# Mutating an antibody against an HPt domain-containing protein

The target is an HPt domain-containing protein from Gammaproteobacteria: MEAINIQFSVLQERYRNTMPEKRVVLEHAWELMCSDLKNPAGLKELFPLVHRLAGSASSYGFEHLGDAALRVHDILDRHRVRGGQLEPADVAALVHELKPQMEQLIQALALETDR

The starting antibody Fv, numbered sequentially along each chain, is: VH: QVQLQQSGPGLVKPSGTLSLTCAVSGASITSRYFWSWVRQSPGRGLEWIGGIYYSGHTVYSPSLKSRVTMSVDQPKNQFSLHLTSVTAADTAVYYCARLGPSSSYWGQGTLVTVSS VL: DIQLTQSPSSLSVSVGDRVTITCRASQAVNSFLAWYQQKPGKAPKLLLYAISSLASGVPSRFSGSGSGTDFTLTISSLQPEDFATYYCQHLYYGMFFGGGTKVEIK

Every structure and effect described here comes from computational prediction rather than measurement.

## Light Y49D

Light Tyr49, a framework residue, rests against target Leu32 and hydrogen-bonds to target Asp36. Does an aspartate here leave binding better or worse?

Far worse, by prediction. No reliable pose emerges, but the mutation probably removes useful ring packing while bringing two negative charges together.

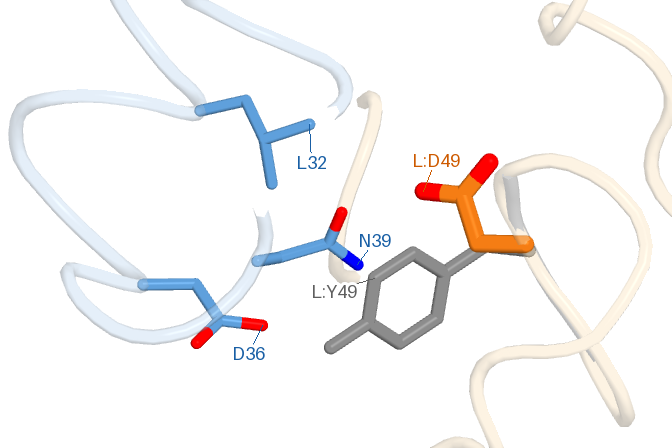
Light Y49D is overlaid on the earlier pose near target Leu32, Asp36 and Asn39, with the old side chain gray, the new one orange and target residues blue. Only one of the repeated predictions is pictured each time, with dashes for its possible hydrogen bonds; some don't hold up in repeat predictions, and the text doesn't count them.

## Light A50L

Light Ala50, in CDR-L2, only grazes target Asn39 and Ala41. Would switching to leucine improve the antibody?

No, it is a predicted setback. Leucine reaches target Leu32 and Ala41, but contacts with target Ser35 and Glu45 are lost elsewhere, suggesting that its bulk displaces neighbors.

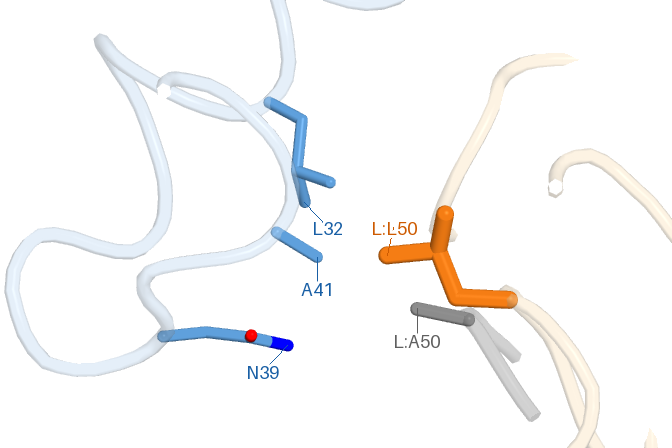
Light A50L is shown with target Leu32, Asn39 and Ala41.

## Heavy Y53N/light Y92F

Heavy Tyr53 (CDR-H2) lies against target Arg23, Val24 and Glu27, hydrogen-bonding to the last. Light Tyr92 (CDR-L3) hydrogen-bonds to target Glu21. Does changing them to asparagine and phenylalanine, respectively, favor binding or disfavor it?

The pair disfavors predicted binding. Both new residues merely brush the target and both hydrogen bonds disappear, so either mutation could be responsible.

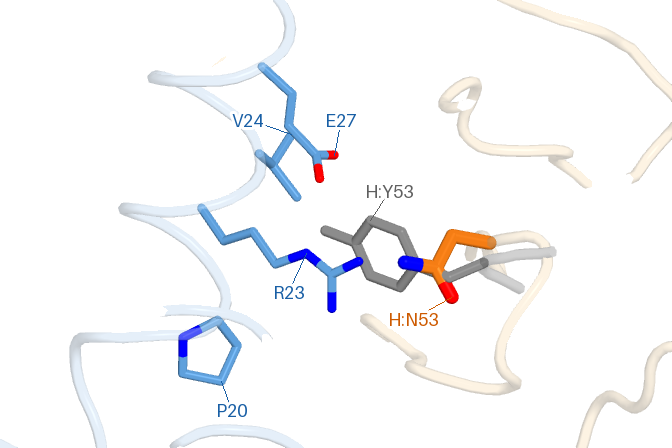
Heavy Y53N is shown with target Arg23, Val24 and Glu27.

## Heavy S102L

Heavy Ser102, in CDR-H3, hydrogen-bonds to target Ser35. True or false: leucine here changes binding very little.

False; modeled binding deteriorates. The pose is too uncertain to show why, though leucine is bulkier and has no hydroxyl to offer.

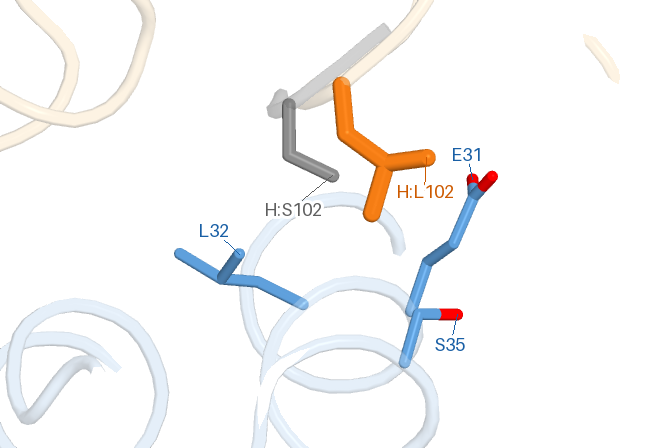
Heavy S102L is shown with target Glu31, Leu32 and Ser35.

## Heavy G56R

Heavy Gly56, in CDR-H2, has no consistent contact with the target. True or false: arginine here strengthens binding.

True, predicted binding improves, and this variant becomes the parent sequence. The arginine forms a salt bridge with target Asp114, while heavy Arg32 and Tyr54 gain contacts with target Glu27. These gains apparently outweigh losses elsewhere, including the hydrogen bond to target Ser35.

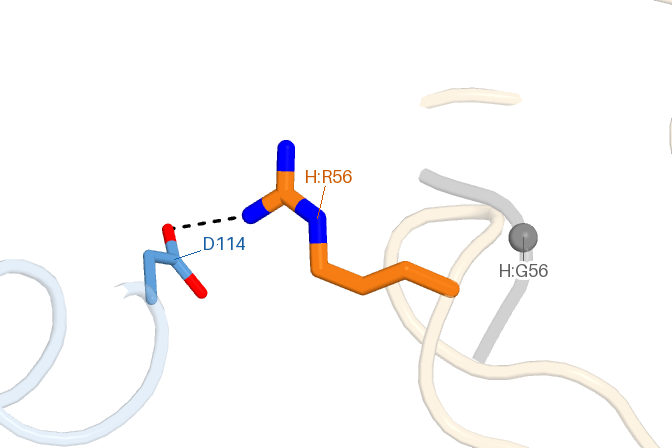
Heavy G56R is shown beside target Asp114, with the old binder overlaid on the new pose.

## Light S31T

Light Ser31, in CDR-L1, touches target Ala41 and hydrogen-bonds to target Glu45 through both backbone and side chain. Is binding better or worse with threonine?

Worse, in the prediction. Threonine keeps those bonds but leans on target Lys44 instead of Ala41, and the heavy chain loses its salt bridge and hydrogen bond to target Asp114. The added methyl may shift how the whole antibody sits.

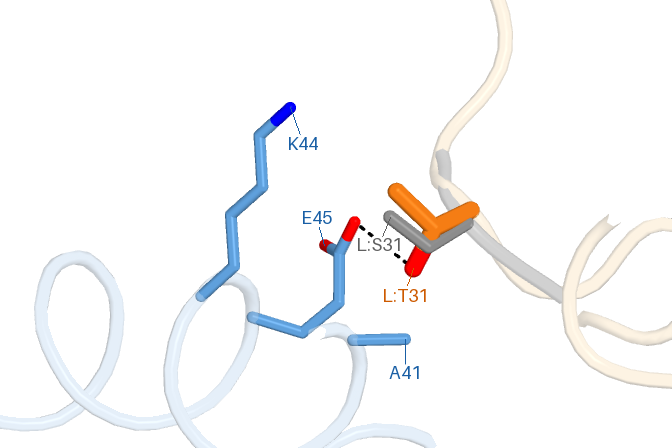
Light S31T is shown with target Ala41, Lys44 and Glu45.

## Heavy P101V

Heavy Pro101, in CDR-H3, nestles against target His28, Glu31 and Leu32. Would a valine variant improve on the parent sequence?

No, computed binding takes a step back. Valine touches the same residues and polar contacts appear elsewhere, so the contacts do not explain the loss.

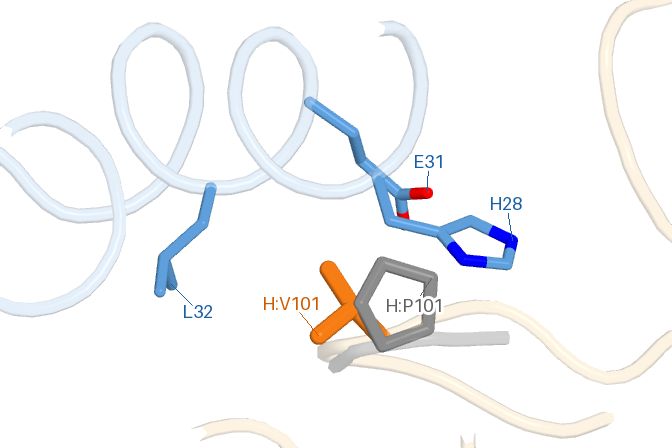
Heavy P101V is shown with target His28, Glu31 and Leu32.

## Heavy R32S/light L91I

Heavy Arg32 (CDR-H1) touches target Glu27, and light Leu91 (CDR-L3) touches target His28. Does putting serine and isoleucine in their places help binding or hinder it?

It is predicted to hinder it. Isoleucine adds contact with target Val24, but serine hardly reaches target Glu27, and heavy Tyr54 lets go of target Arg23 and Glu27. A looser grip on this helix is a plausible cause, though neither mutation is tested alone.

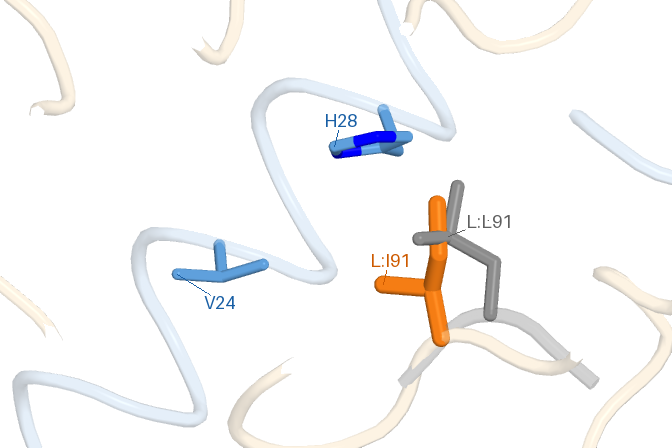
Light L91I is shown with target Val24 and His28.

## Heavy P101S

Here serine replaces heavy Pro101, which meets target His28, Glu31 and Leu32. True or false: this makes little difference to binding.

False; predicted binding weakens. Serine hydrogen-bonds to target Glu31 and the backbone of target His28, but it loses target Leu32, and the salt bridge to target Asp114 breaks. Polar bonds seem a poor substitute for proline's rigid ring.

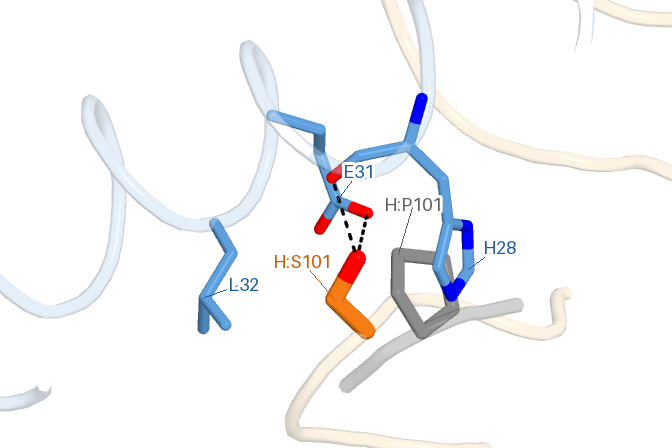
Heavy P101S is shown with target His28, Glu31 and Leu32.

## Heavy F34W/H57Y

Heavy Phe34 (CDR-H1) touches target Val24, while heavy His57 (CDR-H2) touches target Thr113 and hydrogen-bonds to target Asp114. True or false: tryptophan and tyrosine at these positions strengthen binding.

True, modeled binding improves, and both mutations join heavy G56R in the parent sequence. Tryptophan stays on target Val24, tyrosine moves onto target Pro20 and Val24, and heavy Tyr53 gains target His28. The larger rings may cover this nonpolar patch more fully, but this variant cannot divide the credit.

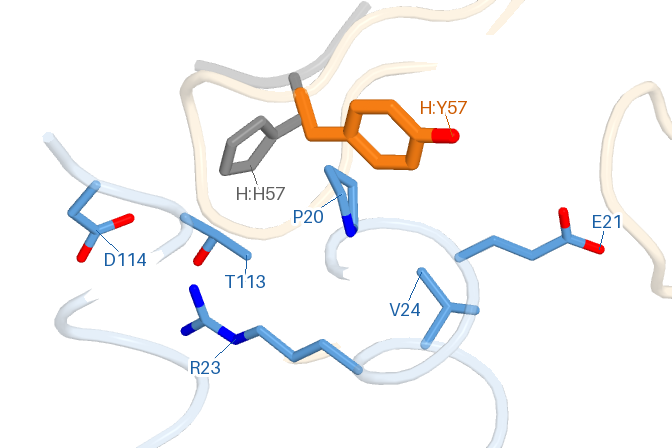
Heavy H57Y is shown with target Pro20, Val24, Thr113 and Asp114.

## Heavy W34G/light Y92R

Heavy Trp34 covers target Val24, and light Tyr92 hydrogen-bonds to target Glu21. Do glycine and arginine, respectively, leave binding better or worse?

Far worse, according to the prediction, which yields no trustworthy pose. Arginine could in principle pair with glutamate, but removing both aromatic side chains probably costs too much packing.

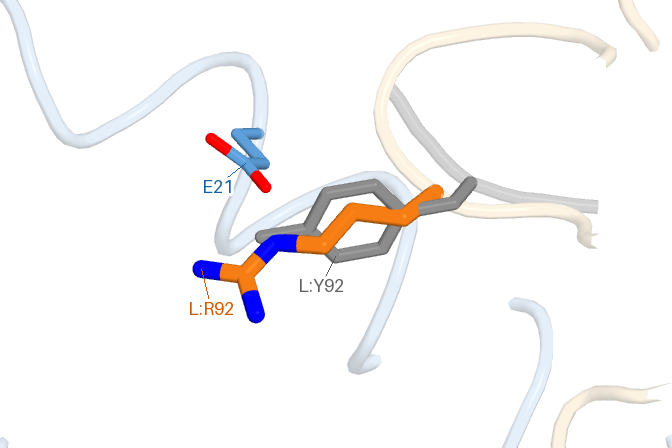
Light Y92R is overlaid on the earlier pose beside target Glu21.

## Heavy Y54H

Heavy Tyr54, in CDR-H2, leans on target Arg23. Would trading it for histidine give a better binder?

Yes, it is a predicted improvement, and it enters the parent sequence. Histidine hydrogen-bonds to target Arg23, as heavy Tyr57 now does too, and heavy Arg56 bonds to the backbone of target Thr113. The smaller ring may let the loop settle more snugly.

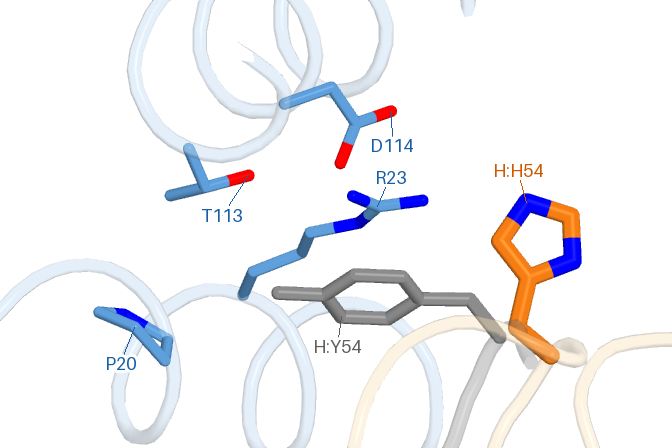
Heavy Y54H is shown with target Pro20, Arg23, Thr113 and Asp114.

## Heavy R56K

Heavy Arg56 pairs with target Asp114 and hydrogen-bonds to the backbone of target Thr113. Does lysine favor binding or disfavor it?

Neither, it seems: predicted binding is about equal, and the parent sequence keeps arginine. Lysine drops the backbone bond but preserves the salt bridge, suggesting that the charge matters most.

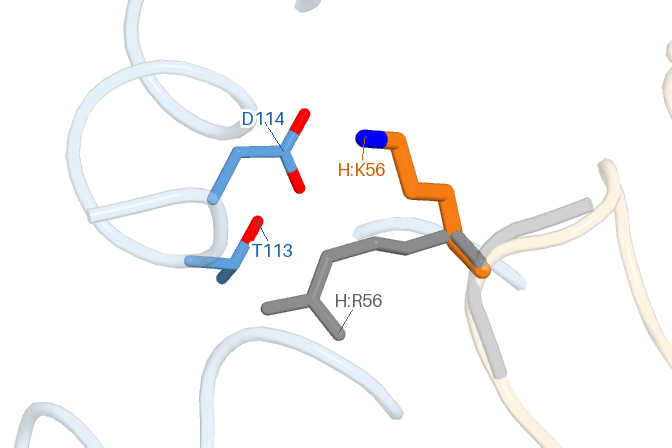
Heavy R56K is shown with target Thr113 and Asp114.

## Heavy W34F

This mutation returns heavy Trp34, which sits against target Val24, to phenylalanine. True or false: binding hardly changes.

False; computed binding declines, so tryptophan contributes in its own right here. Phenylalanine still touches target Val24, but heavy Tyr57 no longer does, and heavy Arg56 loses its bond to target Thr113. The larger ring may help position CDR-H2.

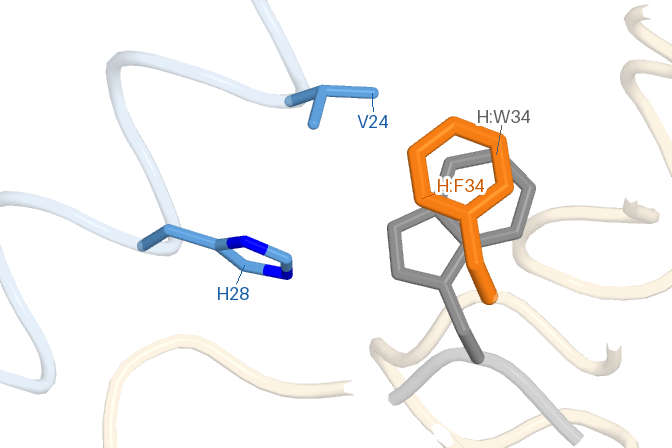
Heavy W34F is shown with target Val24 and His28.

## Light F32R

Light Phe32, in CDR-L1, fits against target His28, Ala29, Leu32 and Glu45. True or false: arginine here tightens binding.

False; binding is expected to weaken. Arginine forms a salt bridge with target Glu45 but gives up the ring's broad packing, which is apparently worth more.

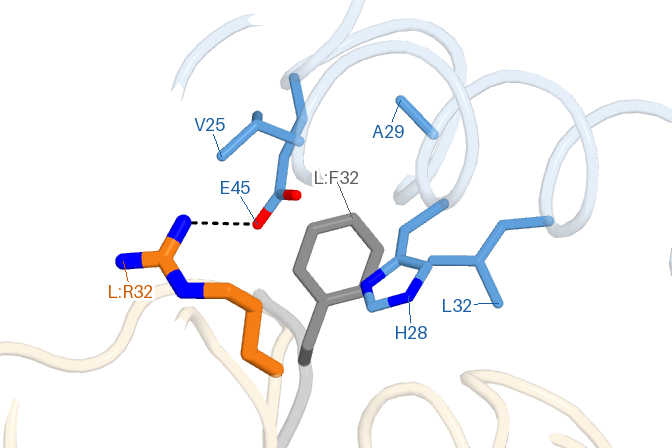
Light F32R is shown with target His28, Ala29, Leu32 and Glu45.

## Heavy P101A

In the current parent sequence, heavy Pro101 contacts target His28 and Glu31. Is binding better or worse with alanine?

Worse, the prediction says. Alanine still touches target His28 and its backbone bonds to target Glu31, but heavy Tyr33 and Arg56 lose hydrogen bonds to the target. With valine and serine also falling short, proline probably helps by fixing the shape of CDR-H3.

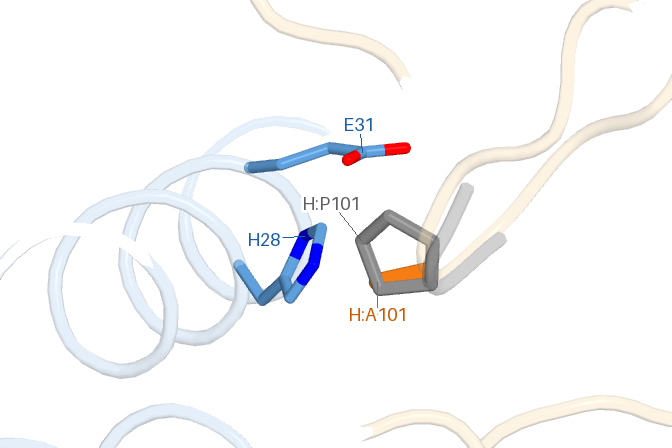
Heavy P101A is shown with target His28 and Glu31.

## Heavy F34W/Y54H/G56R/H57Y together

The best design carries these four heavy-chain mutations and an unchanged light chain. It has a confidently modeled interface and is predicted to bind far better than the starting antibody.

Its sequence is: VH: QVQLQQSGPGLVKPSGTLSLTCAVSGASITSRYWWSWVRQSPGRGLEWIGGIYHSRYTVYSPSLKSRVTMSVDQPKNQFSLHLTSVTAADTAVYYCARLGPSSSYWGQGTLVTVSS VL: DIQLTQSPSSLSVSVGDRVTITCRASQAVNSFLAWYQQKPGKAPKLLLYAISSLASGVPSRFSGSGSGTDFTLTISSLQPEDFATYYCQHLYYGMFFGGGTKVEIK

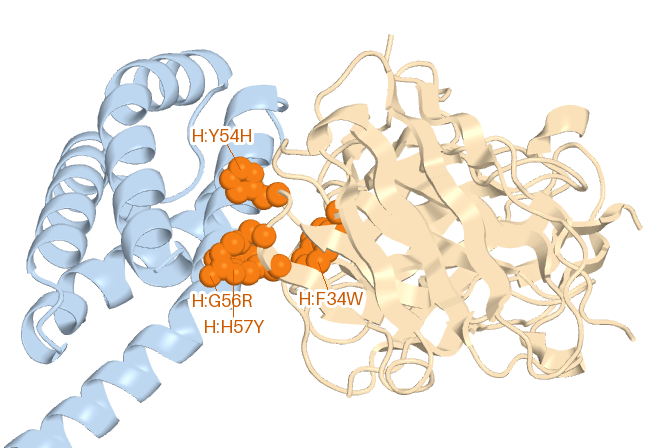
The final complex shows the target in pale blue, the binder in pale orange and the heavy F34W/Y54H/G56R/H57Y side chains as orange spheres.

## What this target wants

The predictions favor rings along the target helix running from Pro20 to Leu32. Heavy Trp34, Tyr53 and Tyr57 gather around target Val24, heavy Pro101 and light Phe32 meet target His28, and light Phe32 and Tyr49 cover target Leu32.

Around that core, they favor matched polar partners: arginine or lysine at heavy 56 for target Asp114, histidine at heavy 54 for target Arg23, and serine at light 31 for target Glu45.

They disfavor extra bulk at light 31, light 50 and heavy 102, a negative charge at light 49, and giving up heavy Pro101 or light Phe32, even in exchange for a new hydrogen bond or salt bridge.